The target is the H/ACA RNA-protein complex protein Gar1 from a Thermoprotei archaeon: MRNDRRFVFNRGSNLKPLGKVLHISKSRKIILKTLGHPPPINTEVYDEKFNIVGIVYDIMGPVSSPYVSILVEKTGVNPEALIGKTLYIKERRLRKRGKRR

The starting antibody Fv, with heavy (H:) and light (L:) chains each numbered sequentially, is: VH: QVQLQQSGADLVRPGASVKLSCTASGFTIKYYYIHWVKQRPEQGLEWIGRIRAADGDIKYAPKFQDKATLTADTSSNTAYLQLSSLTSEDTAVYYCGRVFLNSSWGQGTTLTVSS VL: DIVMTQSQKLMSTSVGDRVSITCKASQIVDIYLAWYQQKPGQSPKPLIYLASRRHTGVPDRFTGSGSGTDFTLTINNVQSDDLADYFCLQFNSASLTFGAGTKLELK

Backbone model:
Amino acid sequence: MRNDRRFVFNRGSNLKPLGKVLHISKSRKIILKTLGHPPPINTEVYDEKFNIVGIVYDIMGPVSSPYVSILVEKTGVNPEALIGKTLYIKERRLRKRGKRR
Amino acid sequence: QVQLQQSGADLVRPGASVKLSCTASGFTIKYYYIHWVKQRPEQGLEWIGRIRAADGDIKYAPKFQDKATLTADTSSNTAYLQLSSLTSEDTAVYYCGRVFLNSSWGQGTTLTVSS
Amino acid sequence: DIVMTQSQKLMSTSVGDRVSITCKASQIVDIYLAWYQQKPGQSPKPLIYLASRRHTGVPDRFTGSGSGTDFTLTINNVQSDDLADYFCLQFNSASLTFGAGTKLELK
């Protein structure tokens, strides 16, 4: 199985793959299987063109194979347009601890 | 990178109709709400309505239900606001945009309705 | 419709000051509130979304706070470039509503 670890780059920001959209829930949230450790609730979710599509609403599934639901209603994006697509989150810049020298 | 380009200023007679355009680049309007907003001089912003072309999801503010018609042409990536039975109260700047998390606004179109 | 009230229409300030602009919703809007800046002759510029998150390129001196019905935009170390109208917008409901705006001017 091929891991999708390619980053989408934009000026001043990097996007890292979150996972692929599997289906739409009855409450019309995106259901997505994450590639790695799931991000926190309310993390912003992007398409490959740096458009915000929604936020992480809930984290579900077993620890070894987590899923997230994504609230998209507020952005107005049609969730069916996202089925089968890879979605992204911003890569956070790590703060260096103890840097006071 | 995301841009919304609106049609140029327009001067029209009372009683006429006008169709204002809003062309997107950097995203596909078919799958997103495009909102329209009116601003009269020295006044706040009034929401007119929104359209998402993929499923025909259109909503108008009650004040504009008999004034405004929202359409879209997905082949040209362009949304339209048609205003009918124009009066001096329709003289305003009109904006199109995405207004939620992914906010992006056009430059505005000035409409003048002269007697 | 949800009414958004900005109680101050005009605020006078000085460069370097801290200014707080308030916005109150007639109904709970959770965190679904945005702030916009508008200068004369320009379109609204997004500042804050989800009540407290800055849009790309917005300086750190702009901060948003609040949830539910009571919201505040705070501008620290006001600059002359910050002279503008400031509007809140609720997007909790499908029918969007804006505050009437607060104009910020220098003394």
């Amino acid at each position: 199985m091929r891991n999708d670890r390619r980053f989408v780059f934009n000026r001043g920001s990097n996007l890292k793959p979150l996972g692929k959209v599997l289906h739409i829930s009855k409450s019309r949230k995106i259901i997505l299987k994450t590639l790695g450790h799931p991000p926190p609730i309310n993390t912003e979710v992007y398409d490959e063109k740096f458009n915000i599509v929604g936020i992480v609403y809930d984290i579900m599934g077993p620890v070894s194979s987590p899923y997230v639901s994504i609230l998209v209603e507020k952005t107005g994006v049609n969730p069916e347009a996202l089925i089968g697509k890879t979605l992204y989150i911003k890569e956070r810049r790590l703060r260096k601890r103890g840097k006071r020298r | 990178q995301v841009q919304l380009q609106q049609s140029g200023a327009d001067l029209v007679r009372p009683g006429a109709s006008v169709k204002l355009s809003c062309t997107a680049s950097g995203f596909t309007i078919k799958y997103y709400y495009i909102h329209w907003v009116k601003q009269r001089p020295e006044q706040g912003l009034e929401w007119i309505g929104r359209i998402r072309a993929a499923d025909g999801d259109i909503k108008y503010a009650p004040k504009f239900q008999d004034k405004a018609t929202l359409t879209a042409d997905t082949s040209s990536n362009t949304a339209y606001l048609q205003l009918s039975s124009l009066t001096s109260e329709d003289t305003a700047v009109y904006y199109c945009g995405r207004v939620f998390l992914n906010s992006s606004w056009g430059q505005g179109t000035t409409l003048t309705v002269s007697s | 419709d949800i009414v958004m009230t900005q109680s101050q229409k005009l605020m006078s300030t000085s460069v370097g000051d801290r200014v707080s602009i308030t916005c109150k919703a007639s109904q709970i809007v959770d965190i679904y509130l945005a702030w916009y800046q508008q200068k004369p002759g320009q379109s609204p510029k997004p500042l804050i979304y989800l009540a407290s998150r800055r849009h790309t390129g917005v300086p750190d001196r702009f901060t948003g706070s609040g949830s539910g019905t009571d919201f505040t935009l705070t501008i620290n170390n006001v600059q002359s470039d910050d002279l503008a109208d400031y509007f809140c917008l609720q997007f909790n409901s499908a029918s969007l509503t804006f505050g009437a705006g607060t104009k910020l001017e220098l003394k």

Every structure and outcome here is a model's prediction, not an experimental measurement.

Problem: What does L:p.Leu50Lys do to predicted affinity for the target?

Solution: It reduces it sharply. L:Leu50, in CDR-L2, has no consistent contact with Gar1, yet with lysine there the antibody cannot be placed with confidence. A charge may be unwelcome near the target's hydrophobic Ile55. The starting design remains the reference, the best design so far, on which each step builds.

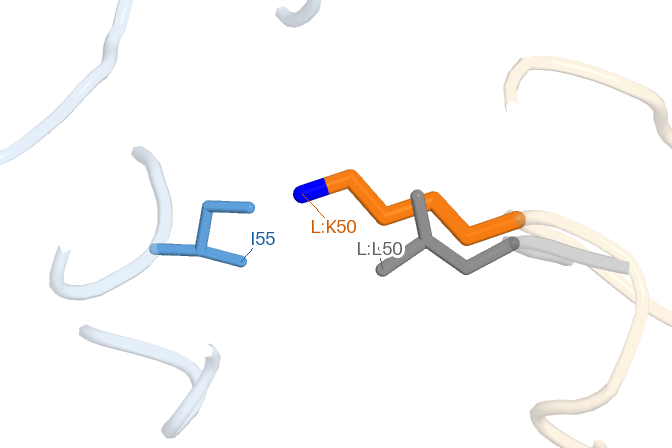
L:p.Leu50Lys near target Ile55, with the variant overlaid on the reference pose, the old side chain gray, the new one orange and target residues blue. Here and below, any dashes link polar atoms that lie close in one sampled model; the text follows the consensus of the predictions, so the two can differ.

Problem: Is predicted binding preserved, improved or reduced following L:p.Tyr32Asp?

Solution: Reduced. In CDR-L1, L:Tyr32 rests against target Lys74, while the aspartate variant has no reliable pose. An acid beside a lysine sounds attractive, but a broad ring against the lysine's long side chain seems to be worth more.

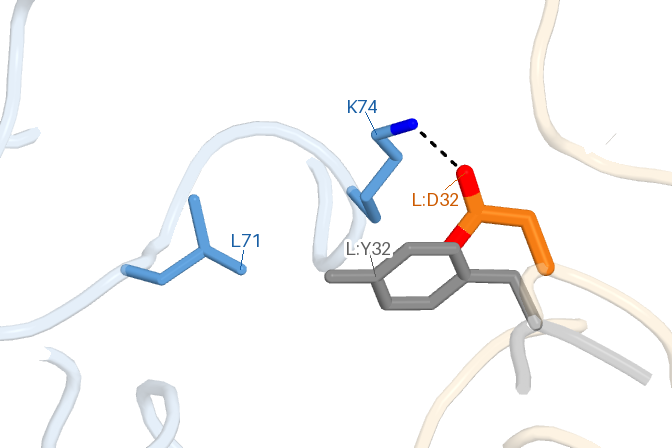
L:p.Tyr32Asp beside target Leu71 and Lys74.

Problem: Is H:p.Phe27Gly a help, a hindrance or neither for modelled binding?

Solution: Neither, really, so the reference stands. H:Phe27 in CDR-H1 only grazes target Asn51, and glycine makes no lasting contact. Nearby, H:Tyr31 moves its backbone hydrogen bond from target Asn78 to Val77, H:Tyr33 gains one with Thr75, and some packing on Gar1's Asn78 and Ala81 disappears. The gains and losses may simply cancel.

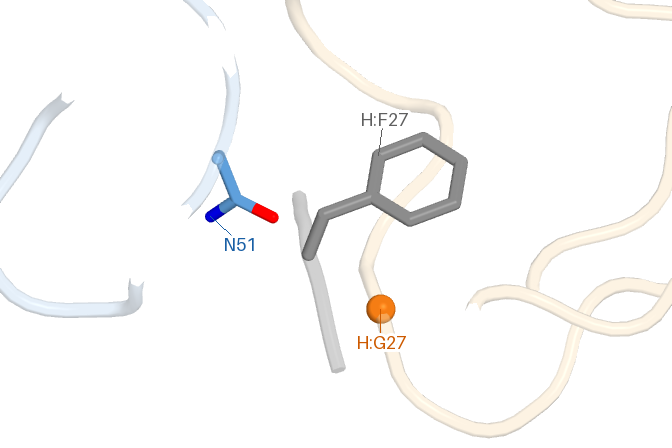
H:p.Phe27Gly beside target Asn51.

Problem: What does H:p.Tyr31Phe/L:p.Tyr49Glu do to expected affinity?

Solution: It leaves it about the same, and neither mutation is kept. H:Tyr31 has a backbone hydrogen bond with target Asn78 and touches Ala81, whereas the phenylalanine lies against target Phe50. The framework residue L:Tyr49 hydrogen-bonds to and packs against target Glu44, whereas the glutamate finds no partner. The antibody sits in a different pose, so the tie says little about either mutation in the original one.

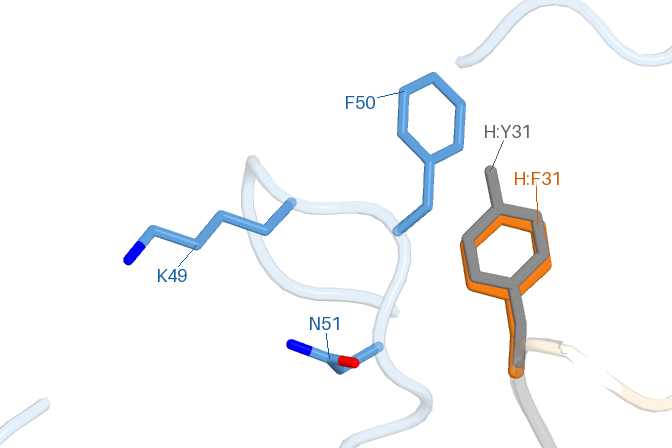
H:p.Tyr31Phe with target Lys49, Phe50 and Asn51, the old binder overlaid on the new pose.

Problem: Is computed binding preserved, improved or reduced after H:p.Asp55Phe?

Solution: Reduced. H:Asp55, in CDR-H2, just brushes target Asn78, and the phenylalanine variant settles into no convincing pose. With Gar1's Arg28 and Glu80 also nearby, this polar neighbourhood is probably a poor home for a large, oily ring.

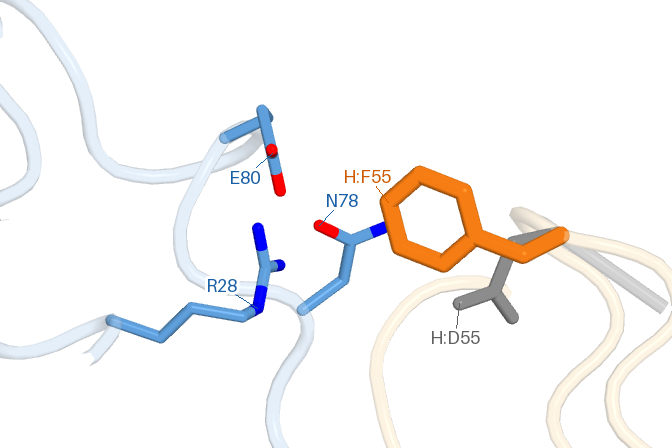
H:p.Asp55Phe, overlaid on the reference pose, with target Arg28, Asn78 and Glu80.

Problem: What is the verdict on H:p.Leu101Ile/L:p.Arg53Tyr for predicted binding: help, hindrance or neither?

Solution: A hindrance. H:Leu101 in CDR-H3 leans on target Ile52. L:Arg53 in CDR-L2 packs against target Asn42, hydrogen-bonds to its backbone and forms a salt bridge with Glu44. The double mutant's placement is uncertain. Tyrosine cannot supply the salt bridge, and isoleucine branches closer to the backbone than leucine, so either mutation could be responsible.

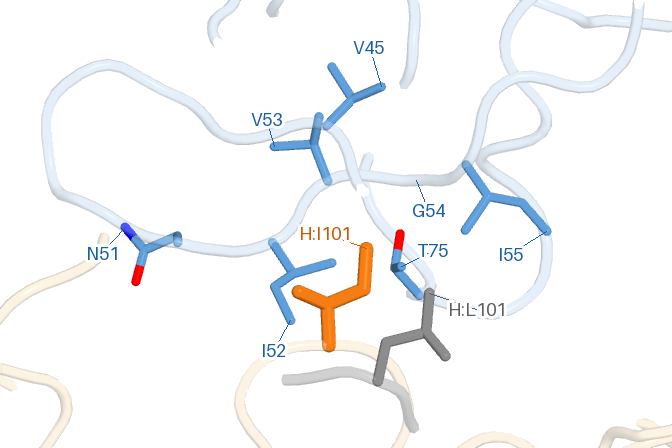
H:p.Leu101Ile, overlaid on the reference pose, among target residues including Ile52, Ile55 and Thr75.

Problem: What does H:p.Asn102Val do to modelled affinity?

Solution: It raises it, and this variant becomes the reference. In CDR-H3, H:Asn102 touches target Ile52, but the valine has no persistent contact, and H:Ala54 also loses its packing on target Asn78. The contacts do not explain the gain. Valine's narrower range of backbone shapes might steady the loop, but that is a guess.

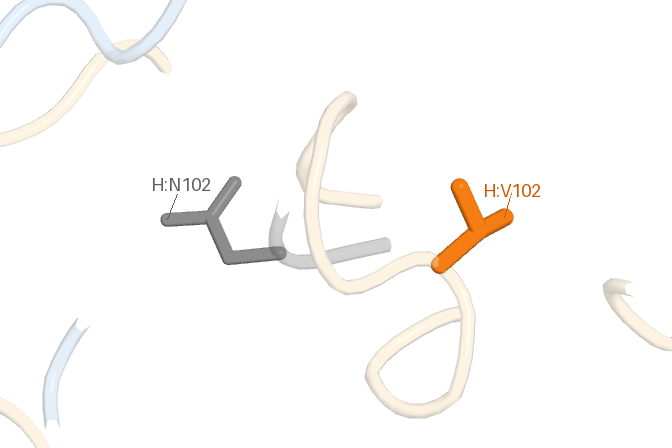
H:p.Asn102Val, the old binder overlaid on the new pose, with no target residue close enough to draw.

Problem: Does L:p.Tyr49Arg preserve, improve or reduce predicted binding?

Solution: It reduces it. Arginine could in principle pair with target Glu44, but it makes no stable contact, so the tyrosine's hydrogen bond and packing go unreplaced. The pose shifts, and H:Tyr32 comes away from target Val77. Complementary charge apparently cannot stand in for the ring's fit.

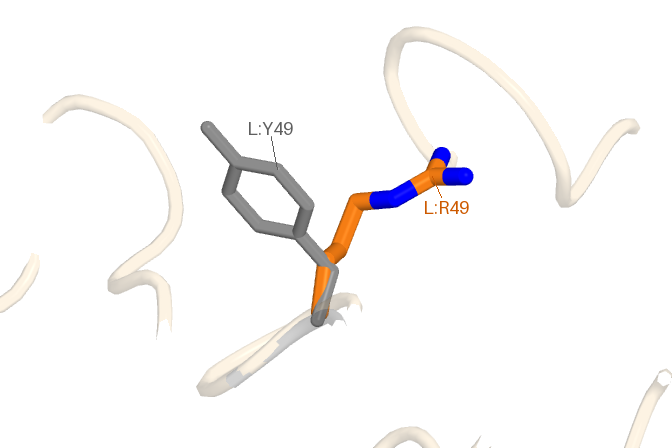
L:p.Tyr49Arg, the old binder overlaid on the new pose, with no target residue near enough to show.

Problem: Is L:p.Asn92Asp expected to help binding, hinder it or do neither?

Solution: Neither, and the asparagine stays. This CDR-L3 position hydrogen-bonds to target Lys74 through its backbone. Aspartate keeps that bond and adds a salt bridge to the same lysine, while H:Phe100 picks up target Ile55. Charged groups shed water to pair up, which may offset what the bridge earns.

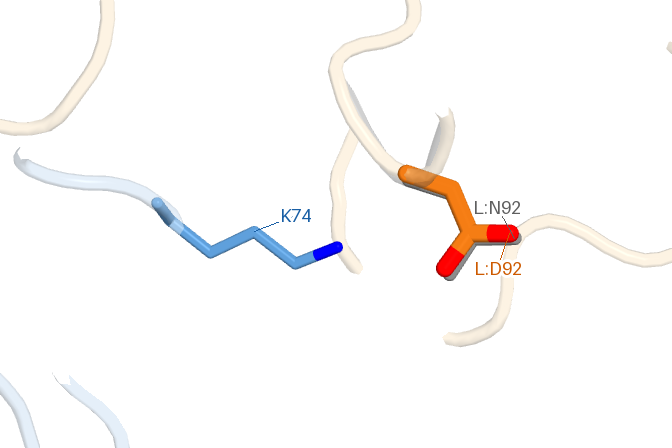
L:p.Asn92Asp beside target Lys74.

Problem: What happens to computed affinity with L:p.Arg53Lys?

Solution: It falls. Lysine retains the hydrogen bond to the backbone of target Asn42 but loses both the packing there and the Glu44 salt bridge. In CDR-H1, the backbone bond to target Asn78 goes, while packing on Ile52 and Thr75 appears. The charge is unchanged, so arginine's advantage probably lies in its broad, flat tip, which can serve two partners at once.

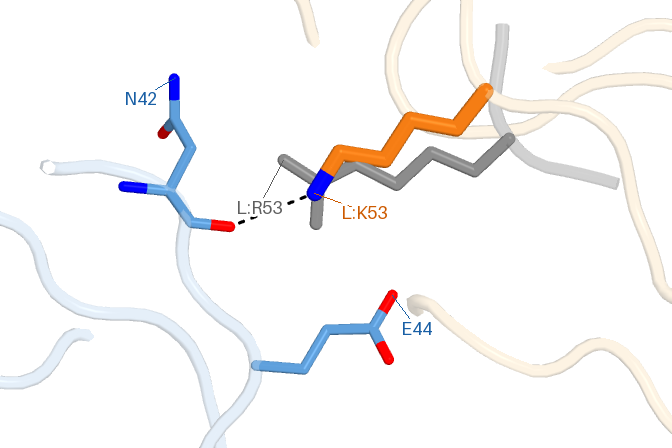
L:p.Arg53Lys with target Asn42 and Glu44.

Problem: Is modelled binding preserved, improved or reduced following H:p.Tyr31Asp?

Solution: Improved, so H:Asp31 joins H:Val102 in the reference. Aspartate keeps the tyrosine's backbone hydrogen bond with target Asn78 and now also nestles against that residue. Elsewhere, H:Leu101 gains contact with target Thr75. A short polar side chain plausibly suits this asparagine-bearing loop better than a bulky ring.

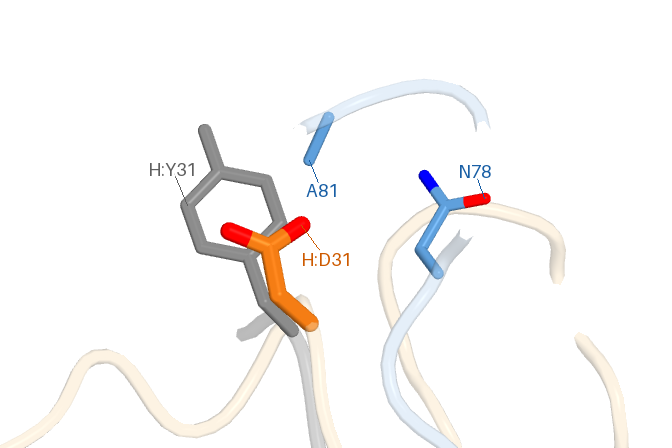
H:p.Tyr31Asp with target Asn78 and Ala81.

Problem: For predicted binding, is L:p.Leu50Tyr/L:p.Asn92Ser a help, a hindrance or neither?

Solution: A hindrance. Tyrosine presses on target Ile55, which L:Leu50 only skims, and serine preserves the backbone bond to target Lys74. The pose shifts, and L:Arg53 adds packing on target Glu44. These contacts look harmless and do not account for the decline, which cannot be assigned to either mutation alone.

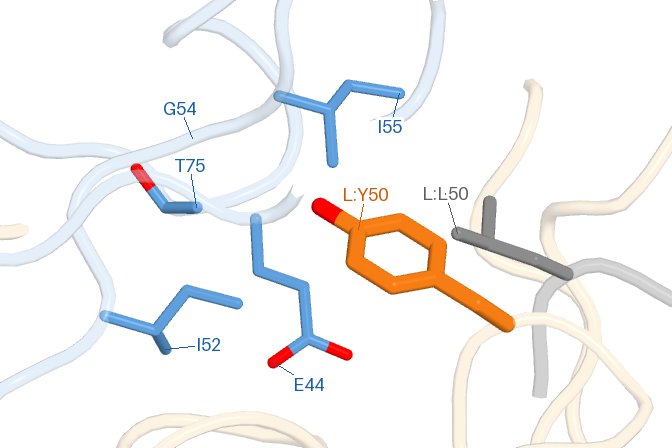
L:p.Leu50Tyr among target residues including Glu44, Ile52 and Ile55.

Problem: What does H:p.Tyr33Arg do to expected affinity?

Solution: It reduces it greatly. H:Tyr33 in CDR-H1 lies on target Gly76, and with arginine no dependable pose emerges. Glycine leaves its backbone open for a flat ring to cover. A flexible, charged side chain is likely a poor substitute for that lid.

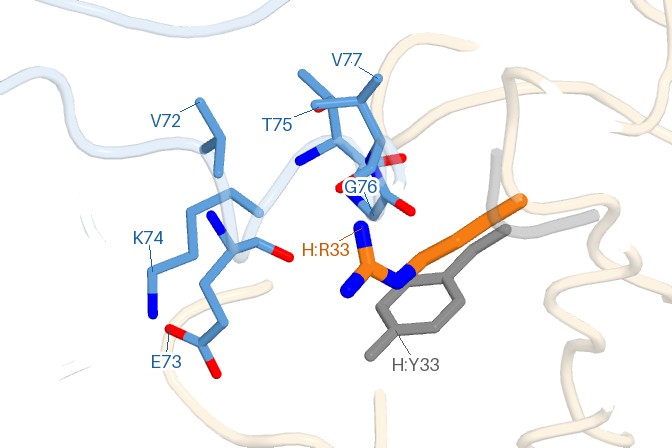
H:p.Tyr33Arg, overlaid on the reference pose, with target Val72 through Val77.

Problem: Is computed binding preserved, improved or reduced after H:p.Thr28Asp/L:p.Phe91Ala?

Solution: Improved, and both mutations enter the reference. In CDR-H1, neither H:Thr28 nor its replacement holds a contact with Gar1. In CDR-L3, L:Phe91 packs against target Lys74, whereas alanine hydrogen-bonds to that lysine through its backbone. The pose shifts: H:Asp55 gains a salt bridge with target Arg28, H:Leu101 reaches target Lys74, and L:Leu50 settles on target Ile55. Removing the ring may let the antibody reseat, but neither mutation is tested alone, so the credit belongs to the pair.

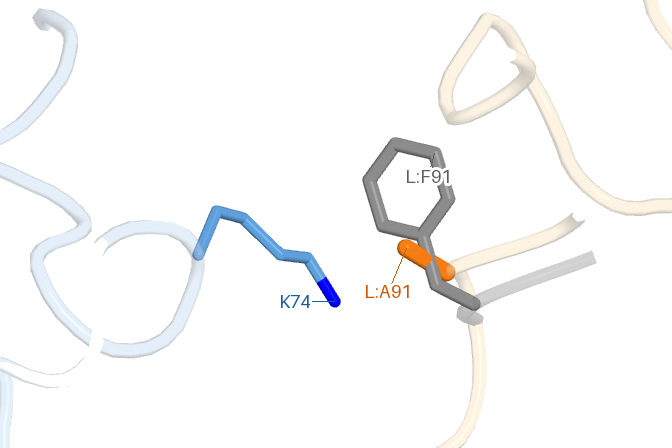
L:p.Phe91Ala beside target Lys74.

Problem: What is the verdict on L:p.Tyr49Glu by itself: help, hindrance or neither for modelled binding?

Solution: A major hindrance. The tyrosine's hydrogen bond and packing with target Glu44 vanish, and glutamate, plausibly repelled by that acid, offers nothing in return. As the pose shifts, H:Asp31 loses its whole hold on target Asn78, though a few contacts form elsewhere. The earlier tie involving this mutation comes with a second mutation, another reference and a different pose, any of which may mask its cost.

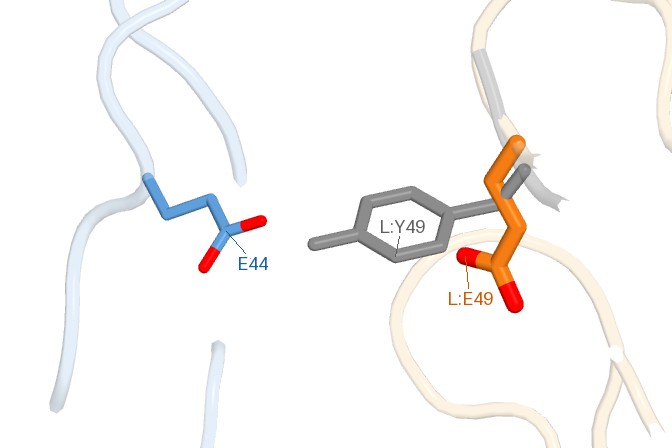
L:p.Tyr49Glu beside target Glu44.

Problem: What does H:p.Asp55Trp do to predicted affinity?

Solution: It lowers it steeply. The salt bridge with target Arg28 is lost, and tryptophan finds no regular contact. The antibody shifts, bringing H:Tyr32 and H:Tyr33 against target Thr75 and taking H:Asp31 off Asn78. Phenylalanine also hurts here in a design without that bridge, so aromatic bulk is probably part of the trouble.

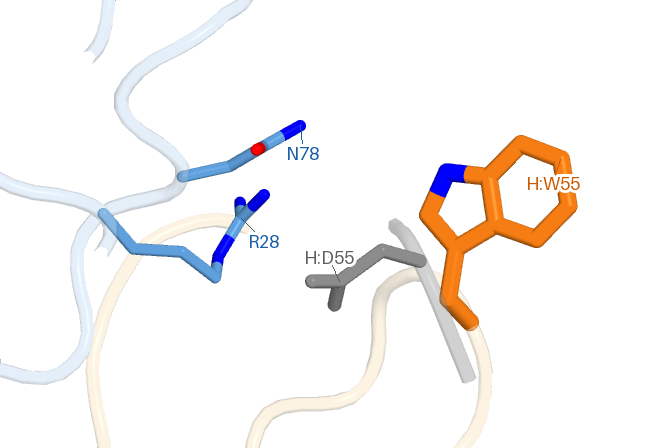
H:p.Asp55Trp with target Arg28 and Asn78.

Problem: Is expected binding preserved, improved or reduced following H:p.Val102Asn/L:p.Ala94Asp?

Solution: Preserved, and the reference is unchanged. H:Val102 by now touches target Thr75; asparagine does too, and adds a hydrogen bond to its backbone. In CDR-L3, L:Ala94 scarcely reaches target Glu73, and aspartate puts a like charge beside it. The H:Asp55 bridge to target Arg28 and one hydrogen bond from H:Asp31 to target Asn78 also go. Opposing effects may balance, but this step cannot separate them.

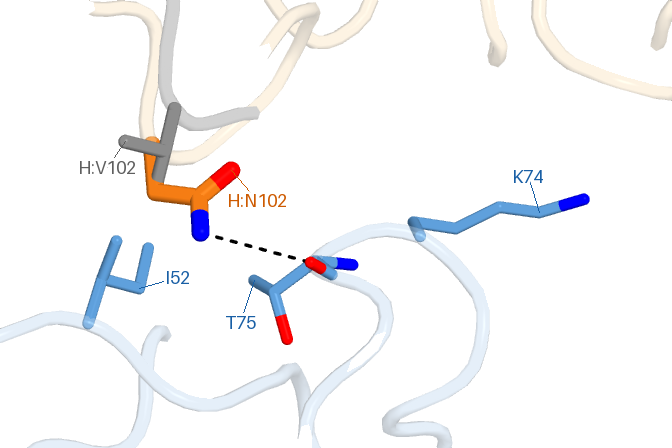
H:p.Val102Asn with target Ile52, Lys74 and Thr75.

The best design overall carries H:p.Thr28Asp/H:p.Tyr31Asp/H:p.Asn102Val/L:p.Phe91Ala. Its interface is modelled with confidence, and it is predicted to bind far better than the starting antibody.

Its sequence is: VH: QVQLQQSGADLVRPGASVKLSCTASGFDIKDYYIHWVKQRPEQGLEWIGRIRAADGDIKYAPKFQDKATLTADTSSNTAYLQLSSLTSEDTAVYYCGRVFLVSSWGQGTTLTVSS VL: DIVMTQSQKLMSTSVGDRVSITCKASQIVDIYLAWYQQKPGQSPKPLIYLASRRHTGVPDRFTGSGSGTDFTLTINNVQSDDLADYFCLQANSASLTFGAGTKLELK

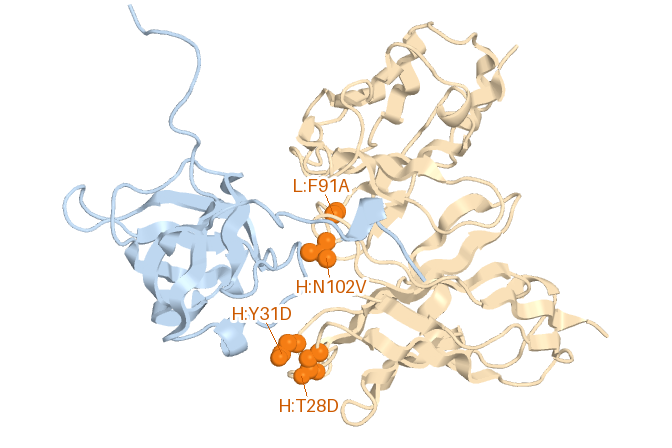
The final complex, with Gar1 pale blue, the antibody pale orange and side chains that differ from the start as orange spheres.

The predictions favor a binder that grips Gar1's loop from Lys74 to Asn78, largely through backbone hydrogen bonds and close packing. They prefer a short polar residue, H:Asp31, at target Asn78, and rings at H:Tyr33 over target Gly76 and L:Tyr32 against target Lys74. The backbones of L:Ala91 and L:Asn92 also hold that lysine, although the small alanine's benefit is seen only together with H:Asp28. H:Tyr32, H:Arg52 and H:Phe100 contact the loop too, but are never varied.

Beside these, hydrophobic H:Leu101 and L:Leu50 meet target Ile52 and Ile55, and valine serves well at H:102 for reasons that remain unclear. The target's Asn42 and Glu44 form a second anchor, where the predictions favor the ring and hydroxyl of L:Tyr49 and the broad charged tip of L:Arg53. Near target Arg28, they favor the small, acidic H:Asp55.

They argue against charged replacements for H:Tyr33, L:Tyr32, L:Tyr49 or L:Leu50, against large aromatics at H:55, and against even lysine at L:53. An extra contact or salt bridge does not by itself improve predicted binding, so a mutation is best judged by how the whole antibody sits afterwards.